A tyrosine on a helix of the target, a bacterial DUF952 domain-containing protein, marks the site where this nanobody is modelled to sit. Every structure and change in binding described here comes from computation, and none has been measured.

Target sequence: MIYHDTSAAEWKAAQEKGQYEAASLPLEGFIHASADARQTEGVLQRYFAGQPNLVKLHIDESKLTHELKWELAPSVNEEFPHIYGPINLDAVVKVEPV

Starting nanobody: QVQLVESGGALVQPGGSLRLSCAASGFTFRYFSFRWYRQAPGKEREWVALIDYFGGSTSYEDSVKGRFTISRDDARNTVYLQMNSLKPEDTAVYYCAKMSLYPTDKDFLSWGQGTQVTVSS

Backbone model:
Amino acid sequence: MIYHDTSAAEWKAAQEKGQYEAASLPLEGFIHASADARQTEGVLQRYFAGQPNLVKLHIDESKLTHELKWELAPSVNEEFPHIYGPINLDAVVKVEPV
Amino acid sequence: QVQLVESGGALVQPGGSLRLSCAASGFTFRYFSFRWYRQAPGKEREWVALIDYFGGSTSYEDSVKGRFTISRDDARNTVYLQMNSLKPEDTAVYYCAKMSLYPTDKDFLSWGQGTQVTVSS
């Protein structure tokens, strides 16, 4: 199980579109995800500080249709999961308000 | 290279209004969220407002809610801060900041040079 924080509005648009794509996908080639609650909380407290209406996507990595890579984030010196393509909606098994 | 240029800062009387602009270049504007910060003399830089890249969702620091409005014009690559009912405590240098798309970045904000707002009778 891996996790991705996004806005409720962006998640709603993904449900209408039929797949989830973050802005990082066209610009960096992958979607950022987190391995556990500690990695997720670090992202929420630093990057998403002050931002309302967030949701946490619970992603079953066995259901992903695109490659999952574990890559070093040098700034924090730990590996994070990166998804190299859109997230198919059936891989999202839970949507939790943050 | 990323460039953010703030303008519109001025001297105004209490109760007045100003509109600040942040002209952005060097990146694909519509993919990025932006923040306004301000710094009064001798104080730490503080967050004022945020606008999300997706759907234009906004949020504000409590002391400016109802008085300040952040907006964006993706066609003009510009972020705005409309400031109404200005108070002396709003006196500060106002900074526009661009958020990176890489949430693990240590320095995930790119800054402009700032524009001075002075509220004084």

Residues are numbered sequentially along each chain, not by an antibody scheme. That tyrosine, target Tyr47, meets the nanobody's CDR1 and CDR3 loops. CDR3 also reaches target His32, while CDR2 spans target Glu10 and Gln51. Each variant alters the running best, which at first is the starting nanobody.

Phenylalanine in place of Tyr53, in CDR2, is predicted to impair binding severely. The tyrosine hydrogen-bonds to target Glu10 and rests against Glu10 and Ala23, whereas the variant cannot be placed reliably. Phenylalanine lacks only the hydroxyl, which suggests that the bond to the carboxylate is an important anchor.

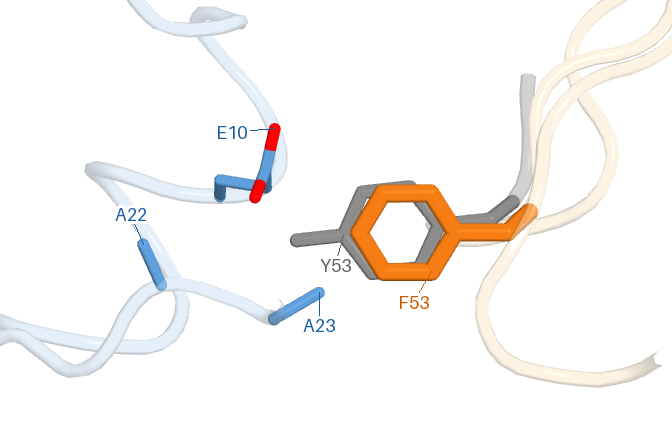
Phenylalanine (orange) in place of Tyr53 (gray), with target Glu10, Ala22 and Ala23 (blue). Each close-up shows one of several predicted models, with close polar atoms joined by dashes; only those that persist from model to model count as bonds in the text.

With lysine in place of Tyr31 and proline in place of Phe108, the nanobody is far less likely to bind, by the model. The CDR1 tyrosine covers target Ala23, Pro26 and Leu27, and the CDR3 phenylalanine lies against target Arg46 and Tyr47. No dependable pose remains. Lost aromatic packing is a plausible cause, though neither swap can be blamed individually.

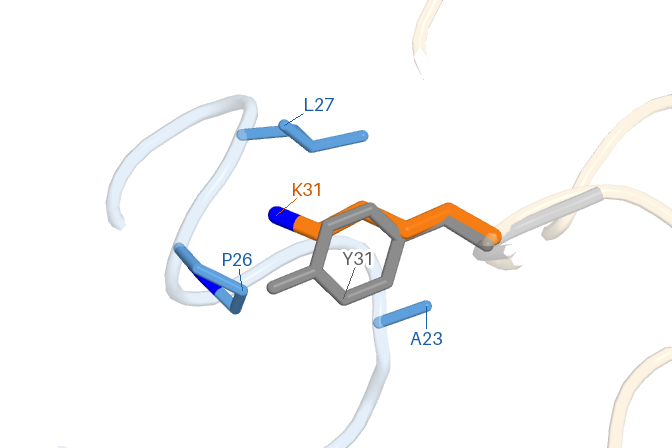
Lysine in place of Tyr31, overlaid on the earlier pose beside target Ala23, Pro26 and Leu27.

Aspartate in place of Lys106, in CDR3, is predicted to destabilize the complex. The lysine's backbone hydrogen-bonds to target Ser75, but aspartate holds no lasting contact. Binder Leu101 and Pro103 also lose their hold on target His32, so the short, acidic side chain may unsettle the wider loop.

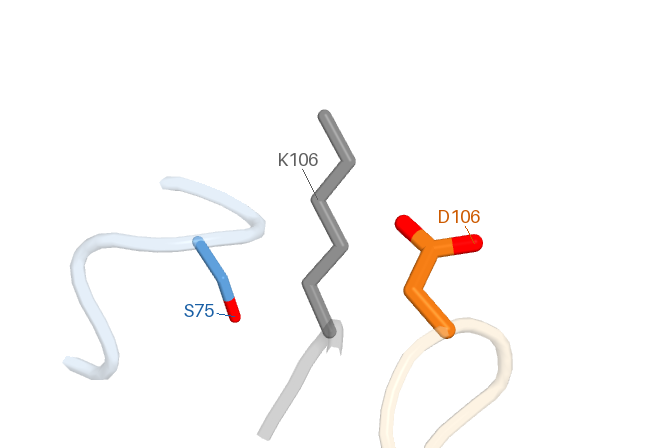
Aspartate in place of Lys106, with target Ser75.

Proline in place of Tyr102, also in CDR3, is predicted to be strongly deleterious. The tyrosine leans on target Glu28, Phe30 and His32, while the variant finds no convincing position. Proline restricts the backbone and removes its amide hydrogen, which may distort the loop.

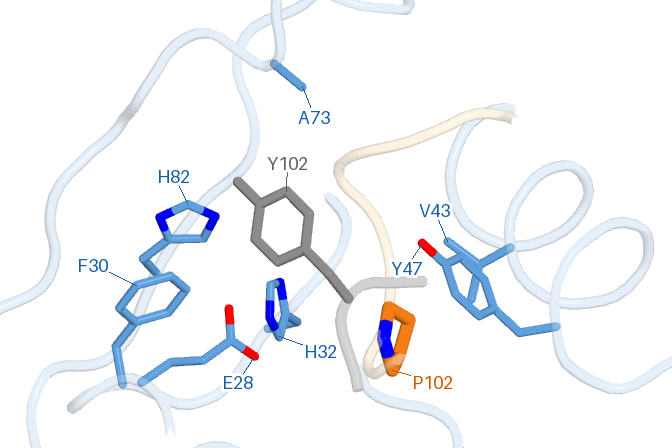
Proline in place of Tyr102, near target Glu28, Phe30 and His32.

Valine in place of Arg35, together with isoleucine in place of Ser57, is predicted to destabilize the complex greatly. The CDR1 arginine hydrogen-bonds to the backbone of target Tyr47 and Ala49, and the CDR2 serine only grazes target Pro52. The variant's placement is uncertain. Valine cannot supply the arginine's bonds, but this pairing does not isolate their contribution.

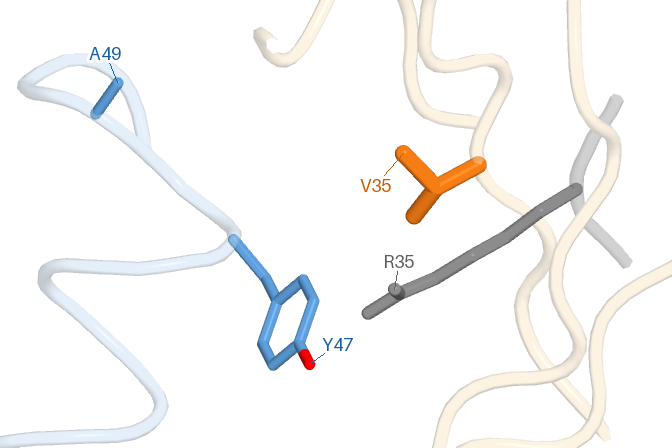
Valine in place of Arg35, with target Tyr47 and Ala49.

Serine in place of Tyr102 is predicted to improve binding, and this variant becomes the running best. Where the ring presses on target Glu28, Phe30 and His32, serine just brushes Glu28, His32 and Tyr47. Binder Arg35 also loses its bond to target Ala49, so the contacts do not explain the gain. Perhaps a small residue lets the loop settle as neither bulky tyrosine nor rigid proline can.

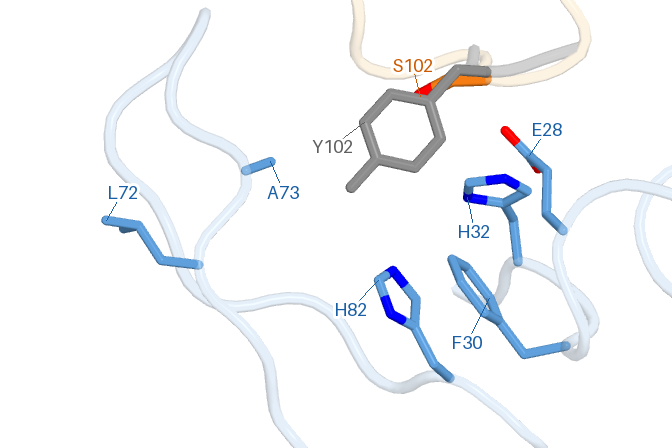
Serine in place of Tyr102, near target Glu28, Phe30 and His32.

Glutamate in place of Thr104, in CDR3, is predicted to stabilize the complex and is carried forward. Threonine sits against target Ala73 and Phe80. Glutamate keeps the Phe80 contact, hydrogen-bonds to target His32 and His82, and bonds through its backbone to target Arg46. Its longer side chain appears to bring an acceptor within reach of both histidines.

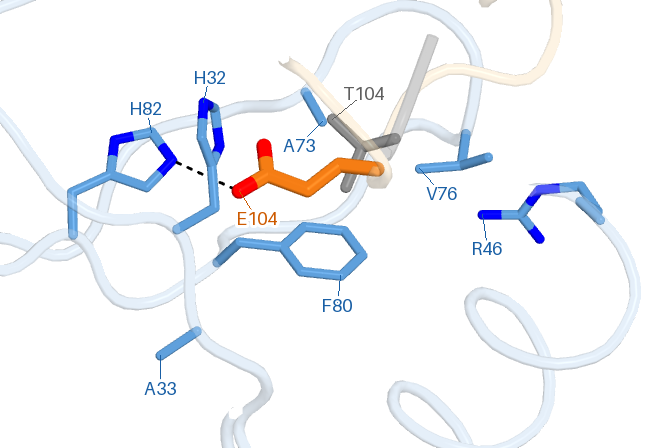
Glutamate in place of Thr104, among target His32, Arg46, Phe80 and His82.

Serine in place of Arg30, in CDR1, is predicted to be neutral, leaving the running best unchanged. Neither residue engages the target consistently, which probably explains the tolerance, although binder Tyr53 loses its packing against target Glu10.

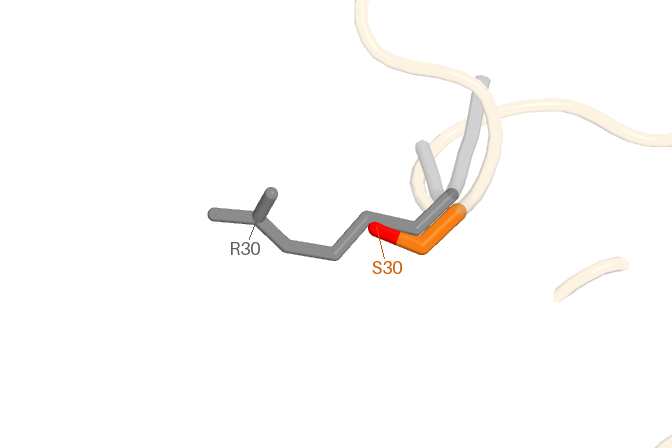
Serine in place of Arg30, with no target residue close enough to draw.

Threonine in place of Ser57 leaves the nanobody about as likely to bind, by the model, and is not kept. Serine has no stable contact in the running best, and threonine, a methyl group larger, only skims target Pro52 and Asn53.

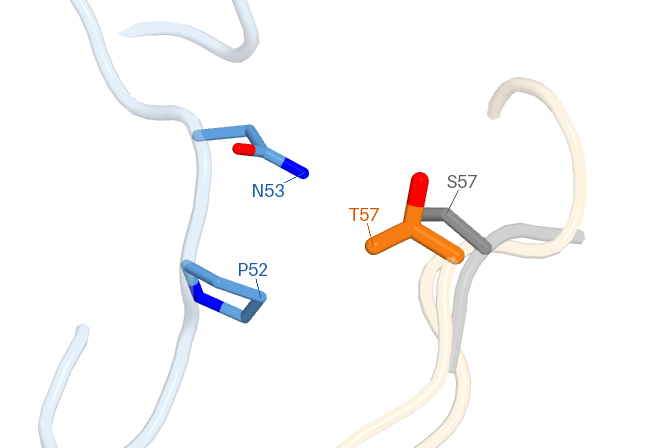
Threonine in place of Ser57, with target Pro52 and Asn53.

Tyrosine in place of Glu104 is predicted to impair binding. The ring fits against target His32, Val43 and Phe80, and its hydroxyl bonds to the backbone of target Ala33. The hydrogen bonds to the histidines disappear, however, and the new contacts apparently cannot make up for them.

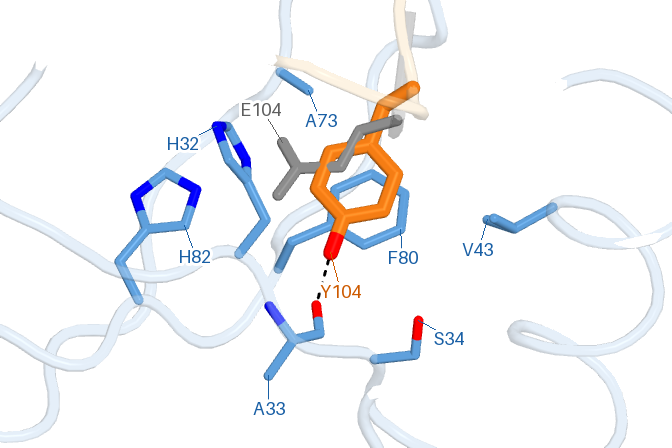
Tyrosine in place of Glu104, among target His32, Ala33, Val43 and Phe80.

Isoleucine in place of Arg35 makes binding much less likely, by the model. The hydrogen bond to the backbone of target Tyr47 gives way to packing against Phe48, and the nanobody shifts. New bonds form elsewhere, but binder Ser59 and Ser100 lose theirs to target Gly50 and Tyr47. A long hydrogen-bond donor seems to keep the interface in register.

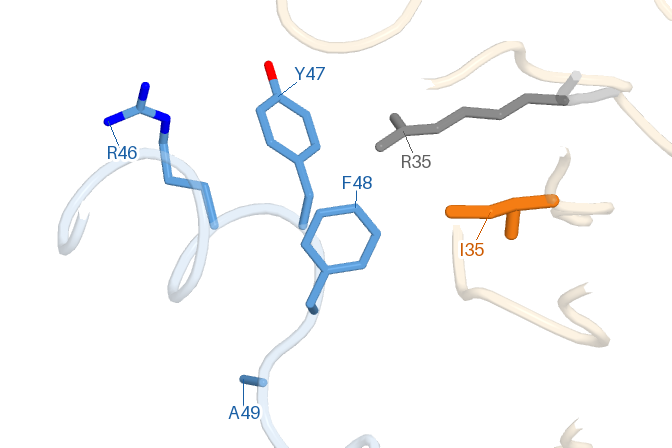
Isoleucine in place of Arg35, beside target Tyr47, Phe48 and Ala49.

Leucine in place of Glu104 is predicted to be highly deleterious. Of the glutamate's contacts, only the packing against target Phe80 survives. Leucine is similar in size but offers the histidines no hydrogen-bond partner, so filling this space is probably not enough.

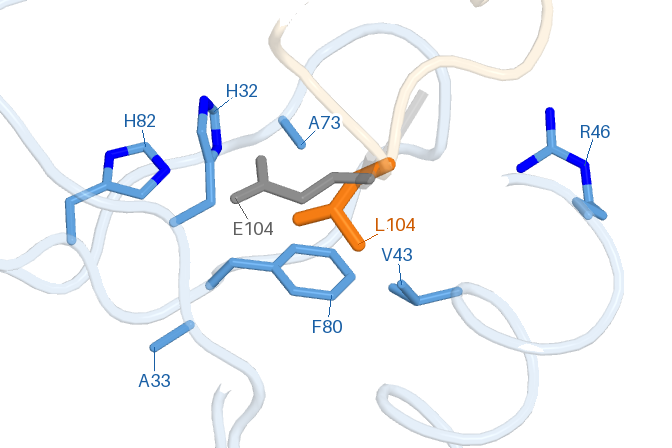
Leucine in place of Glu104, among target His32, Phe80 and His82.

With leucine in place of Lys106, predicted binding hardly changes, and the running best keeps its lysine. Leucine preserves the backbone bond to target Ser75 and the contact with Val76, and adds packing against Arg46 and Ser75. Positive charge thus looks dispensable. What lysine and leucine share, and aspartate lacks, is a substantial nonpolar stretch.

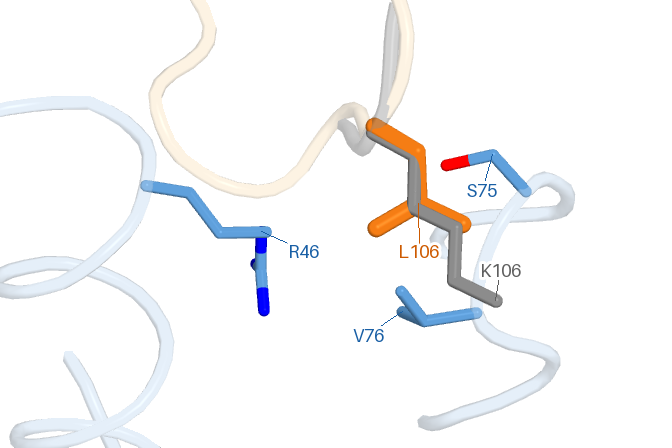
Leucine in place of Lys106, with target Arg46, Ser75 and Val76.

Serine in place of Asp52, combined with threonine in place of Glu104, is predicted to destabilize the complex. CDR2 loses a hydrogen bond to target Gln51, and threonine rests on target Ala73 and Phe80 without bonding to the histidines. The earlier comparison of threonine with glutamate implicates position 104, leaving the cost of the other swap unknown.

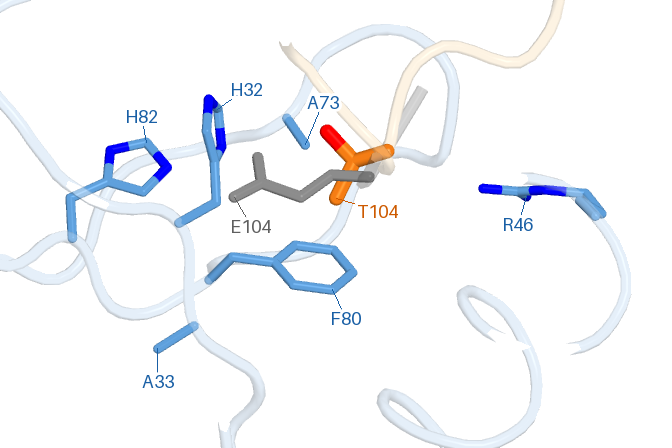
Threonine in place of Glu104, among target His32, Ala73, Phe80 and His82.

Leucine in place of Phe54, in CDR2, is predicted to be deleterious. Phenylalanine lies along a target helix, across Ala9, Glu10 and Ala13, but leucine misses Ala13. The shallow surface left by alanines likely suits a broad, flat ring.

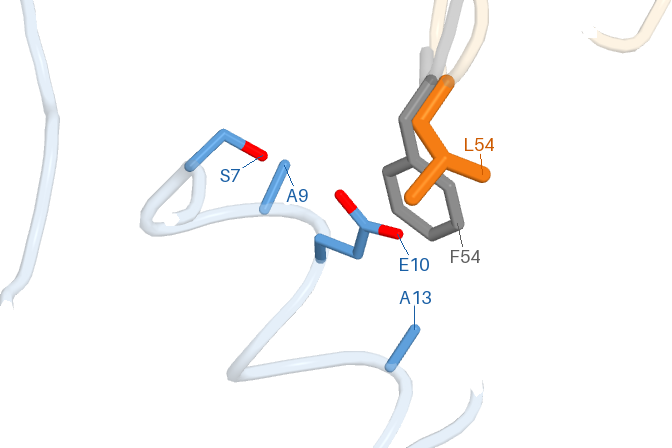
Leucine in place of Phe54, beside target Ala9, Glu10 and Ala13.

Proline in place of Met99, in CDR3, is predicted to impair binding sharply. Both residues touch target Tyr47, but the loop's other contacts rearrange. Despite some additions, binder Leu101 leaves target Ala23 and binder Glu104 loses its backbone bond to target Arg46. A constrained backbone is again a plausible cause.

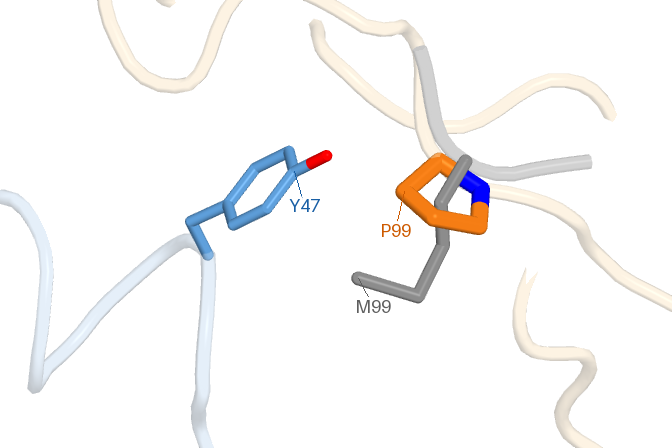
Proline in place of Met99, with target Tyr47.

Aspartate in place of Gly55, along with threonine in place of Ser57, is predicted to be beneficial, giving a new running best. Neither original CDR2 residue holds a steady contact. Now threonine rests on target Pro52, aspartate grazes target Ala9, and binder Leu50 and Glu104 gain packing against target Gly50 and Ala73, respectively. This seems to outweigh binder Asp52 lying close to the like charge of target Glu10. Since threonine alone is predicted to be neutral, the gain may come from the aspartate or from the combination.

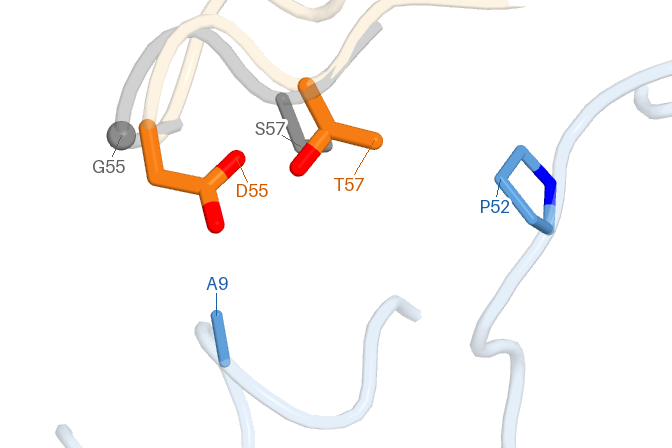
Aspartate in place of Gly55 and threonine in place of Ser57, with target Ala9 and Pro52.

This variant is the best overall. It carries Asp55, Thr57, Ser102 and Glu104 and, by the model, is far more likely to bind than the starting nanobody.

Final sequence: QVQLVESGGALVQPGGSLRLSCAASGFTFRYFSFRWYRQAPGKEREWVALIDYFDGTTSYEDSVKGRFTISRDDARNTVYLQMNSLKPEDTAVYYCAKMSLSPEDKDFLSWGQGTQVTVSS

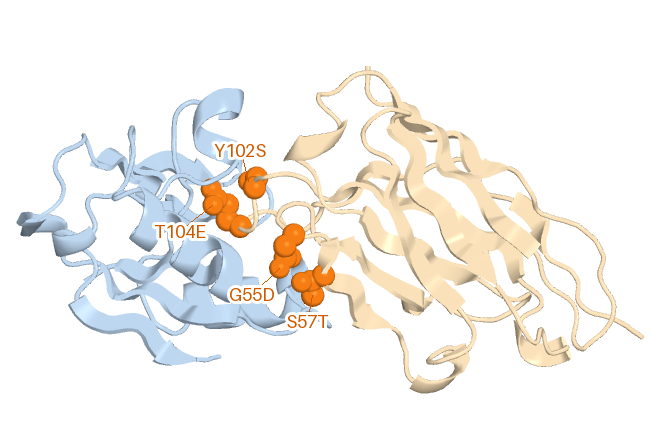
The final complex, with the target pale blue, the nanobody pale orange and side chains that differ from the start as orange spheres.

Against this target, the predictions favor well-placed hydrogen bonds flanked by aromatic packing. In CDR3, they prefer glutamate at 104 for target His32 and His82, a small serine at 102, and lysine or leucine at 106. Elsewhere they favor Arg35 reaching the backbone of target Tyr47, the hydroxyl of Tyr53 meeting target Glu10, the ring of Phe54 on the target's alanines, and Asp55 paired with Thr57. The binder's Tyr31 and Phe108 also look worth keeping, though they are tested only together, while position 30 accepts serine.

The predictions disfavor proline at 99 or 102, aspartate at 106, a branched nonpolar residue at 35, and swaps at 104 that trade the histidine hydrogen bonds for packing.